# Changes to a minibinder against the nicotine dehydrogenase small subunit

Target, the nicotine dehydrogenase small subunit: MSNKQLIELTVNGVDHEVITEPRRTLVDVLRHDLRLTGTHVGCEHGVCGACTVLIDGKPARACLTFAAQVENTEIRTVESLSTDDTLSDMQQAFADHHGLQCGFCTPGFLMLAEGYLAENPDATKEEIREVVASNYCRCTGYQTIVEAIDSCAEQRRCAACPKS

Starting binder: PPPYLREKDRYFSLVLEDENGDPILLYYDLKRKEFLNGYSLEEVEEIVEKYAKQYDEELERKVRERFERMKRKIENN

Computed backbone of the complex, before any changes:
Amino acid sequence: MSNKQLIELTVNGVDHEVITEPRRTLVDVLRHDLRLTGTHVGCEHGVCGACTVLIDGKPARACLTFAAQVENTEIRTVESLSTDDTLSDMQQAFADHHGLQCGFCTPGFLMLAEGYLAENPDATKEEIREVVASNYCRCTGYQTIVEAIDSCAEQRRCAACPKS
Amino acid sequence: PPPYLREKDRYFSLVLEDENGDPILLYYDLKRKEFLNGYSLEEVEEIVEKYAKQYDEELERKVRERFERMKRKIENN
Repeated sequence: MSNKQLIELTVNGVDHEVITEPRRTLVDVLRHDLRLTGTHVGCEHGVCGACTVLIDGKPARACLTFAAQVENTEIRTVESLSTDDTLSDMQQAFADHHGLQCGFCTPGFLMLAEGYLAENPDATKEEIREVVASNYCRCTGYQTIVEAIDSCAEQRRCAACPKS
Repeated sequence: PPPYLREKDRYFSLVLEDENGDPILLYYDLKRKEFLNGYSLEEVEEIVEKYAKQYDEELERKVRERFERMKRKIENN
């Protein structure tokens, strides 16, 4: 009998209906079937964070997630962070602090940062450092990534202050 | 709202497989009222008729039901 099934994935606000096998990873469906190639495949063992996406706002490793298991969730990938002409504030912070020197790991760190700061808007730099350190990255430059995320968090806190 | 929510419900897709198992991405833009790969709706209907038959009866039925839902979204917007 066929192992294939039709699943429904909501990615970056778009409803996709995809025929897949039960054990295809989310990252493979994103890249191969949906042509969303911003999510990278590194080690496939959860050590590196290259495949990090958001599932219902929380960081998750797309290479360790079966696509069929995340129906009825909202999935965000790095493609959701910018418009055609404008970087997000987090992407701009990474650019300003030279955190974009390695394109391979950057999408994962951007998604990790977005998910973490959404739940921890007052995170300290030390807390940010601990979260960043959980994602192994051979490109090095953890300190620049930490500074970029801390800068964006500070900017967001300042923007949230009532002024008028 | 966040940028990606401003384009919410603008796009949807159905992904089938061709005879080699390679994906056929049927991706529709409700604002531009067109498939992004250049197909007309008639061509997409022919693709679905041709390739849905490769699946077992239960999966074929689900694919056809989802395609009908897709067509209703296209016609209603």

All structures, and every call on whether a change strengthened, weakened or maintained binding, came from computation rather than measurement.

## The binder's two strands

In trial 1, L16I gave what was predicted to be a better binder than the starting sequence. Position 16, in the binder's first strand, only grazed target I19 with either side chain, so the contacts did not explain the gain. Isoleucine's β-branched shape suits strands and may have steadied this one. L16I became part of the parent sequence.

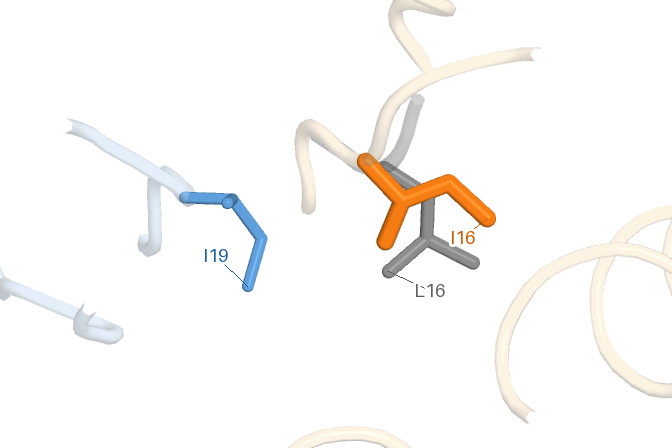
Close-up of L16I beside target I19, with the old side chain in gray, the new one in orange and target residues in blue. The close-ups each come from a single predicted structure, whose polar contacts are dashed; the text goes by what most predictions agree on, which may be fewer bonds.

In trial 2, L25R/Y27Q in the second strand raised predicted binding relative to the parent sequence. Binder L25 had rested against target L34, whereas the arginine hydrogen-bonded to the backbone of target H32 and D33 and lay against target R35, despite their shared positive charge. Binder Y27 had leaned on target V14 and H16, while the glutamine only brushed H16. Elsewhere, binder V15 lost contact with target D33, and binder R69 lost its salt bridge to target E17.

The new hydrogen bonds were a plausible source of the gain, though this trial could not separate the two changes. Both were carried forward, so the parent sequence now held L16I/L25R/Y27Q.

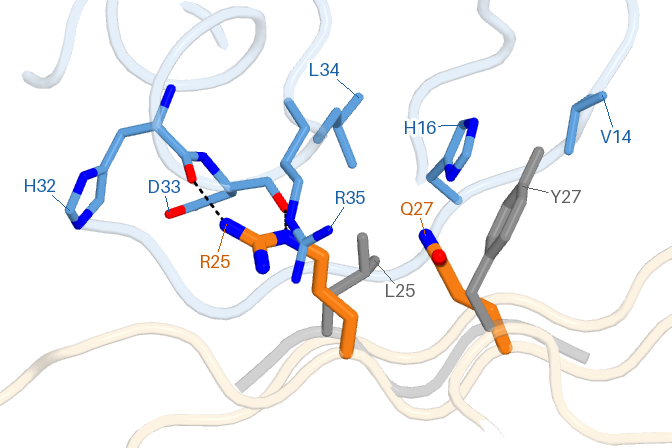
Close-up of L25R/Y27Q with target V14, H16 and H32 through R35.

Trial 3, E17F in the binder's first strand, pointed to a possible loss of affinity. The glutamate had touched target K4 and I19 and formed a salt bridge with K4. Phenylalanine kept I19 and reached target D33 but let go of K4. Trading a charge pair for a nonpolar ring beside an aspartate was probably a poor exchange, and the glutamate stayed.

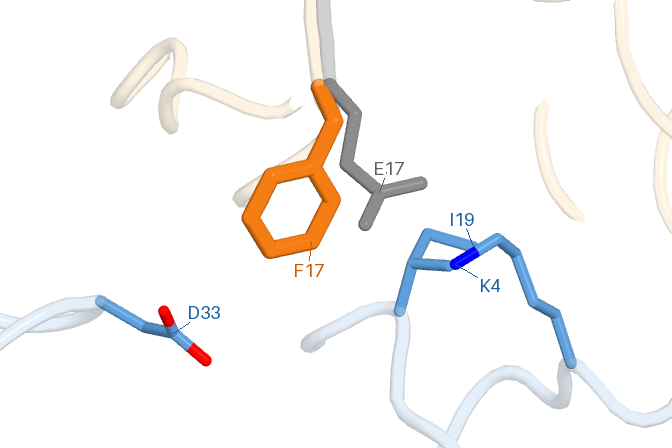
Close-up of E17F with target K4, I19 and D33.

## Around target H32 to R35

With R25L/L30R in trial 4, the binder's engagement with the target was expected to be severely impaired. Leucine at 25 still lay against target R35, but its side chain could not hydrogen-bond to the backbone of target H32 and D33. Binder loop position 30 had no lasting contact with the target as either residue. Gains elsewhere, including a backbone hydrogen bond from binder S13 to target D15, did not compensate. Position 25 was the likelier cause, and neither change was kept.

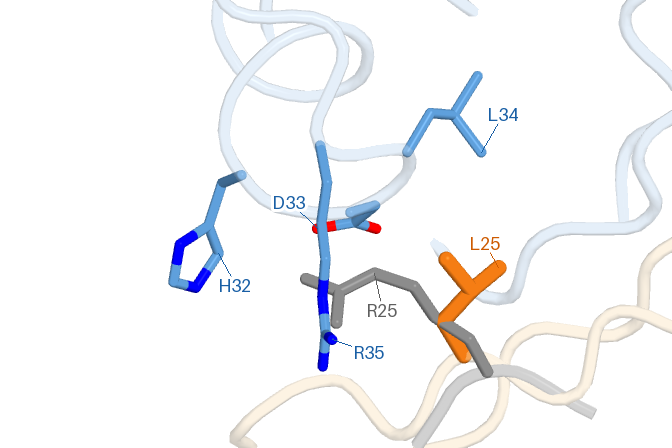
Close-up of R25L with target H32, D33, L34 and R35.

In trial 5, L14I/R25D made a binder predicted to be far poorer than the parent sequence. Binder L14, in the first strand, had sat against target E17, which isoleucine scarcely reached. Aspartate at 25 held no stable contact with the target, although its charge might have seemed a match for target R35.

The binder also shifted on the target. Its V15 lost backbone hydrogen bonding to target I19, and its E17 and L59 lost contact with that residue too, while its R69 regained the salt bridge to target E17. Either change could have contributed, and both were dropped.

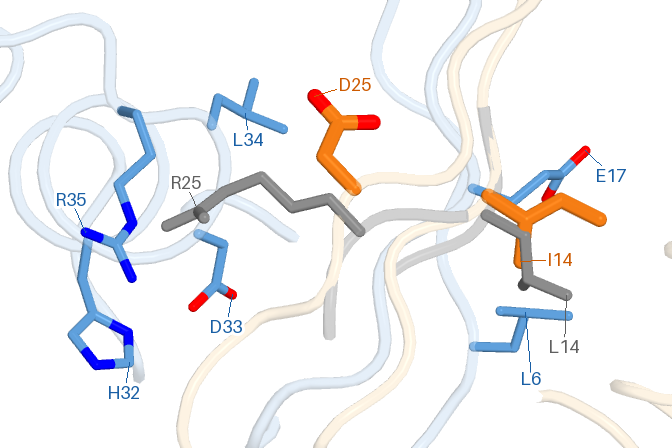
Close-up of L14I/R25D with target L6, E17 and H32 through R35.

In trial 6, R25L alone sent predicted binding sharply down from the parent sequence. The hydrogen bonds to the backbone of target H32 and D33 disappeared, and leucine merely skimmed target D33, L34 and R35. Binder E17 and L59 came away from target I19, and new contacts, among them a salt bridge from binder K8 to target E74, did not make up the difference.

This trial isolated the value of R25, which was retained. Target H32 and D33 lie at the end of a helix, where backbone carbonyls are often free to accept hydrogen bonds, and arginine's long, donor-rich side chain probably anchored the binder there.

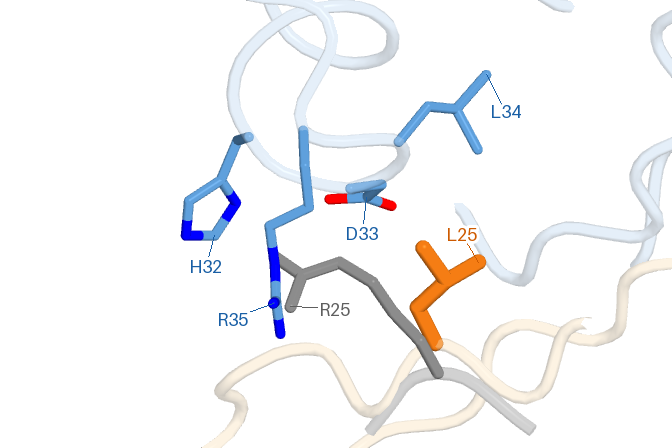
Close-up of R25L on its own, with target H32 through R35.

Trial 7, R25L/R72E, was flagged for a possible large loss of affinity. Leucine again gave up the arginine's hydrogen bonds and only grazed target D33 through R35. Position 72, in the binder's second helix, stayed clear of the target with either charge. Binder E17 and L59 again left target I19, although binder V63 moved against it. R25L alone was enough to account for a drop of this kind, so little could be learned about R72E. The pair was discarded.

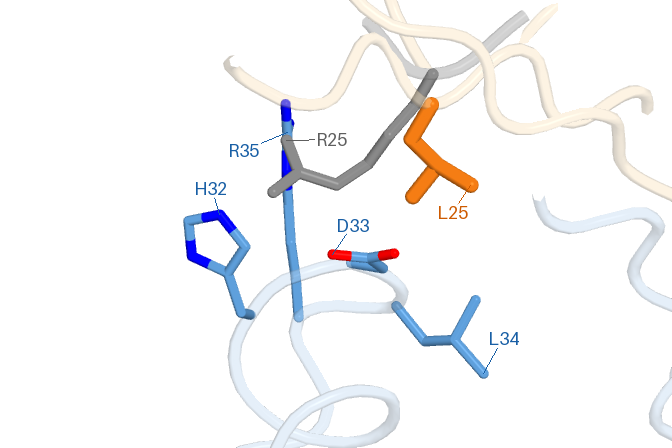
Close-up of R25L, from the R25L/R72E variant, with target H32 through R35.

When the binder took on P1N/P23D in trial 8, its hold on the target was predicted to be greatly weakened. Binder P1, at the tip of the N-terminal loop, had made no regular contact, while P23 in the second strand had nestled against target H32 and D33. The variant could not be placed reliably on the target, leaving no new contacts to interpret. An aspartate at 23 may have been repelled by target D33, but the changes were not tested apart. Both prolines stayed.

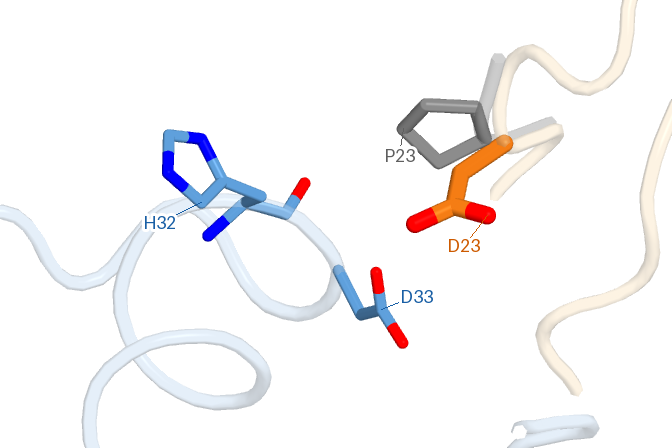
Close-up of P23D with target H32 and D33.

## The N-terminal loop, the second helix and position 25

In trial 9, Y4N produced a binder likely on par with the parent sequence. The tyrosine, in the binder's N-terminal loop, had lain against target N12 and S80, and the smaller, polar asparagine touched target E79 instead. The aromatic ring appeared to be dispensable, but with no predicted gain the parent sequence stood.

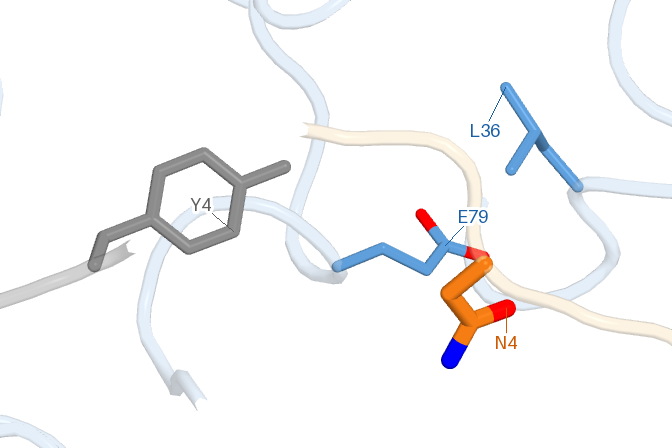
Close-up of Y4N with target L36 and E79, the old binder overlaid on the new pose.

In trial 10, R25E/R66K took modelled binding far below that of the parent sequence. Lysine at 66, in the binder's second helix, preserved the arginine's contacts with target L6 and E17, including the salt bridge to E17. Glutamate at 25 lost the hydrogen bonds to the backbone of target H32 and D33 and only brushed target H16, D33, L34 and R35.

Suspicion therefore fell on R25E. Like leucine and aspartate, glutamate lacks a side-chain donor for backbone carbonyls, which seemed to matter more than offering target R35 an opposite charge. Neither change was adopted.

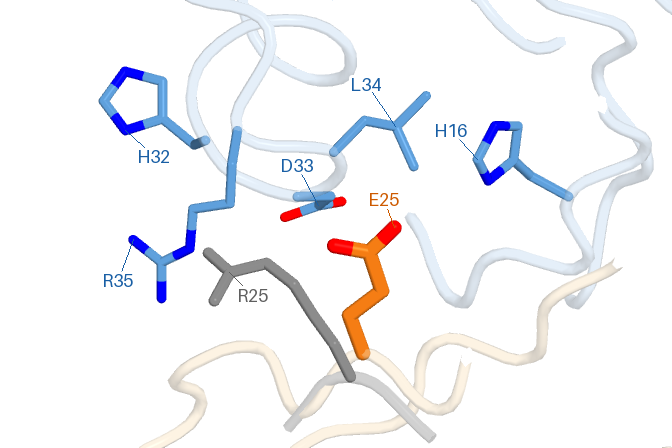
Close-up of R25E with target H16 and H32 through R35.

Trial 11, Y4R, registered as probably neutral for affinity. The tyrosine's contacts with target N12 and S80 gave way to a hydrogen bond from the arginine to target S82. A bond made from a presumably mobile loop may have been worth no more than the contacts it replaced. Y4 remained.

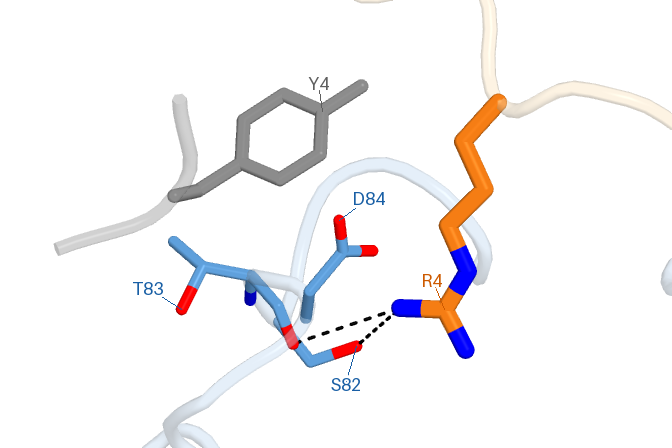
Close-up of Y4R with target S82, T83 and D84, the old binder overlaid on the new pose.

With P3I/L59M in trial 12, the binder was expected to engage the target less well. Binder P3 had stood apart from the target, and isoleucine at that loop position reached target S88. Binder L59, in the second helix, had fitted against target K4, Q5, L6 and I19, and methionine kept all but K4. Binder E17 lost contact with target I19, while binder V63 gained it and binder R69 formed a salt bridge with target E17.

The more flexible methionine may have filled this patch less snugly, but P3I could also have been responsible. Neither was carried forward.

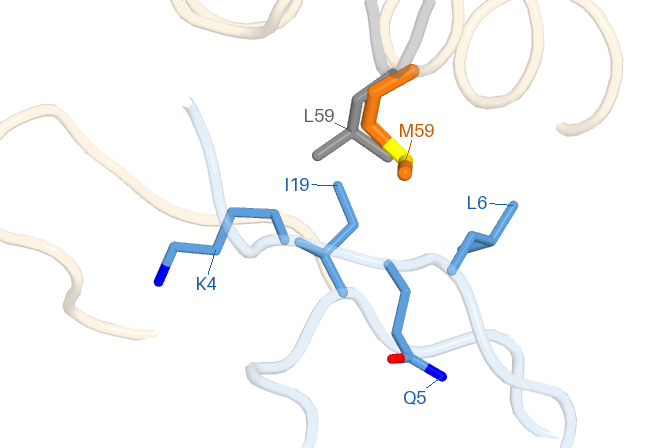
Close-up of L59M with target K4, Q5, L6 and I19.

In trial 13, Y4Q/R66N yielded a binder predicted to be about as good as the parent sequence. Glutamine at 4 left target N12 and S80 for target E79, as asparagine had. Asparagine at 66 still touched target E17 but lost both the salt bridge and the contact with target L6. Either those interactions added little or the two changes offset each other. The parent sequence was unchanged.

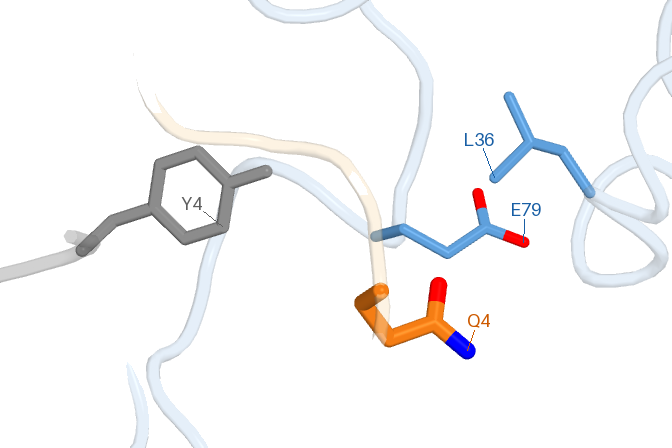
Close-up of Y4Q with target L36 and E79, the old binder overlaid on the new pose.

In trial 14, R66Q left predicted binding level with the parent sequence. Glutamine likewise stayed against target E17 without the salt bridge or the reach to target L6. With no second change involved, this suggested that the charge at 66 was optional, as is often true of salt bridges open to water. R66Q was not taken up.

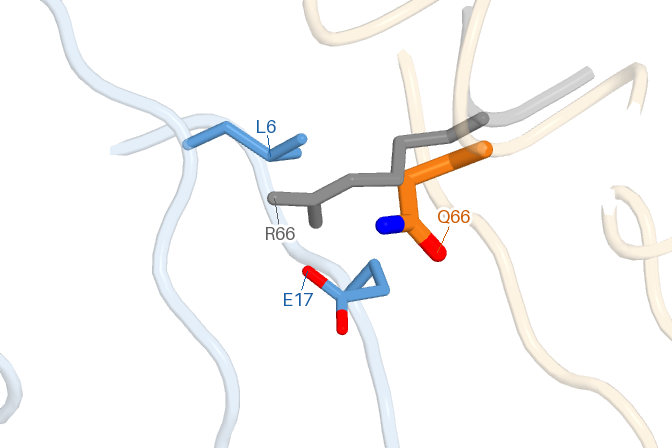
Close-up of R66Q with target L6 and E17.

## Near target H16, and the N-terminus

Trial 15, S13R in the binder's first strand, signalled a possible steep fall in affinity. The serine had sat against target H16 and hydrogen-bonded to it, while its backbone paired with target E17. Arginine kept the backbone pairing and lay across target V14 and H16, but the hydrogen bond to H16 was gone, as was the contact between binder E17 and target I19. A short hydroxyl side chain probably suited this close meeting of strands better than a bulky, charged one. S13 was kept.

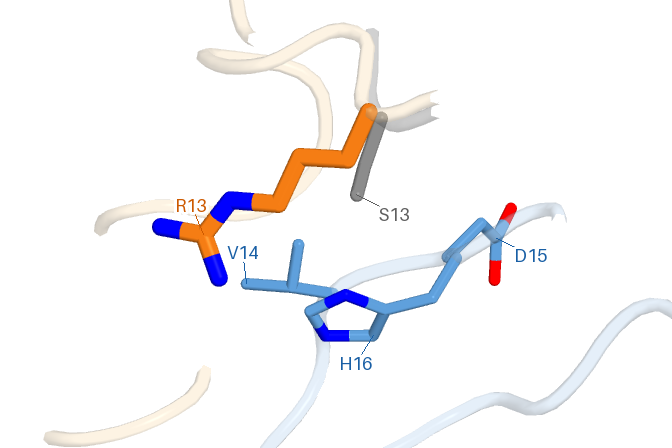
Close-up of S13R with target V14, D15 and H16.

With P3G in trial 16, engagement with the target was predicted to be preserved. Neither proline nor glycine at this binder loop position made persistent contact with the target, and the added backbone freedom had no evident cost. The parent sequence kept its proline.

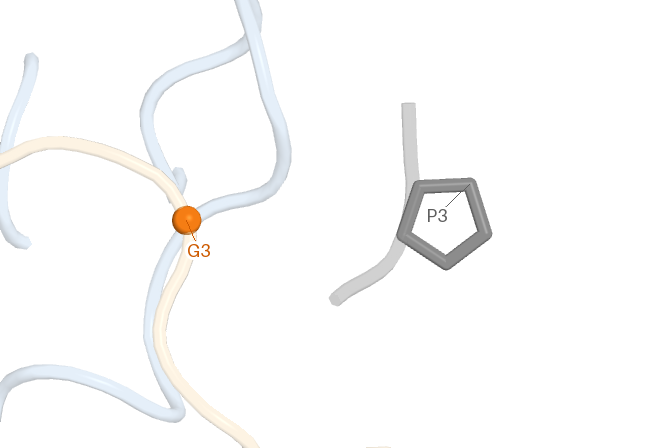
Close-up of P3G, the old binder overlaid on the new pose, with no target residue near enough to be drawn.

In trial 17, Q27M resulted in what was likely a poorer binder than the parent sequence. Glutamine, in the binder's second strand, had only brushed target H16, whereas methionine settled against it. Binder Y4 also gained contact with target R76, and binder R25 with target L34. These added contacts did not account for the loss, and the change was set aside.

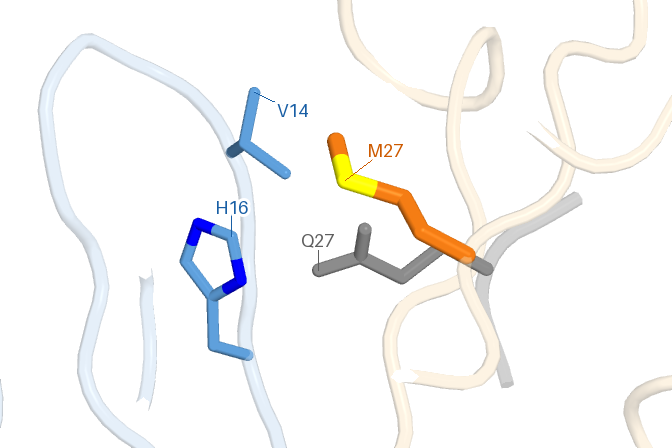
Close-up of Q27M with target V14 and H16.

## The complex as a whole

The best design was the parent sequence reached in trial 2, carrying L16I/L25R/Y27Q. It was predicted to bind far better than the starting binder, and its interface was modelled with confidence.

Final binder: PPPYLREKDRYFSLVIEDENGDPIRLQYDLKRKEFLNGYSLEEVEEIVEKYAKQYDEELERKVRERFERMKRKIENN

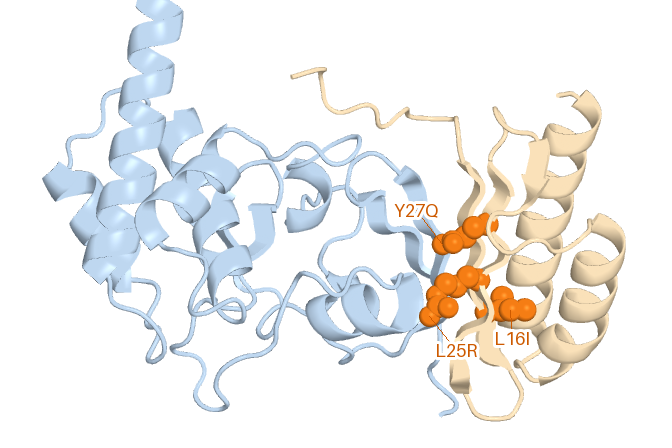
The whole final complex, with the target in pale blue, the binder in pale orange and the side chains that differ from the start as orange spheres.

The predictions favored a binder that paired a strand with the target's V14 to I19 strand, using the backbone of binder S13 and V15 to bond with target E17 and I19. Along that binder strand they favored a small hydrogen-bonding serine at 13 facing target H16, isoleucine over leucine at 16, and glutamate at 17 to pair with target K4. In the second strand they strongly favored arginine at 25, bonded to the backbone of target H32 and D33 even with target R35 close by, and preferred glutamine to methionine at 27.

Binder L14 against target E17, P23 against target H32 and D33, and L59 against target K4, Q5, L6 and I19 also looked worth keeping, though each was changed only alongside another position. Binder Y11 and Y55 touched target V14 and I19, respectively, but were never varied. Position 3 tolerated glycine, position 4 took polar or positive residues, and position 66 did without its charge.

The substitutions the predictions argued against were leucine or an acid at binder position 25, a bulky arginine at 13, phenylalanine at 17, methionine at 27 and, less certainly, aspartate at 23.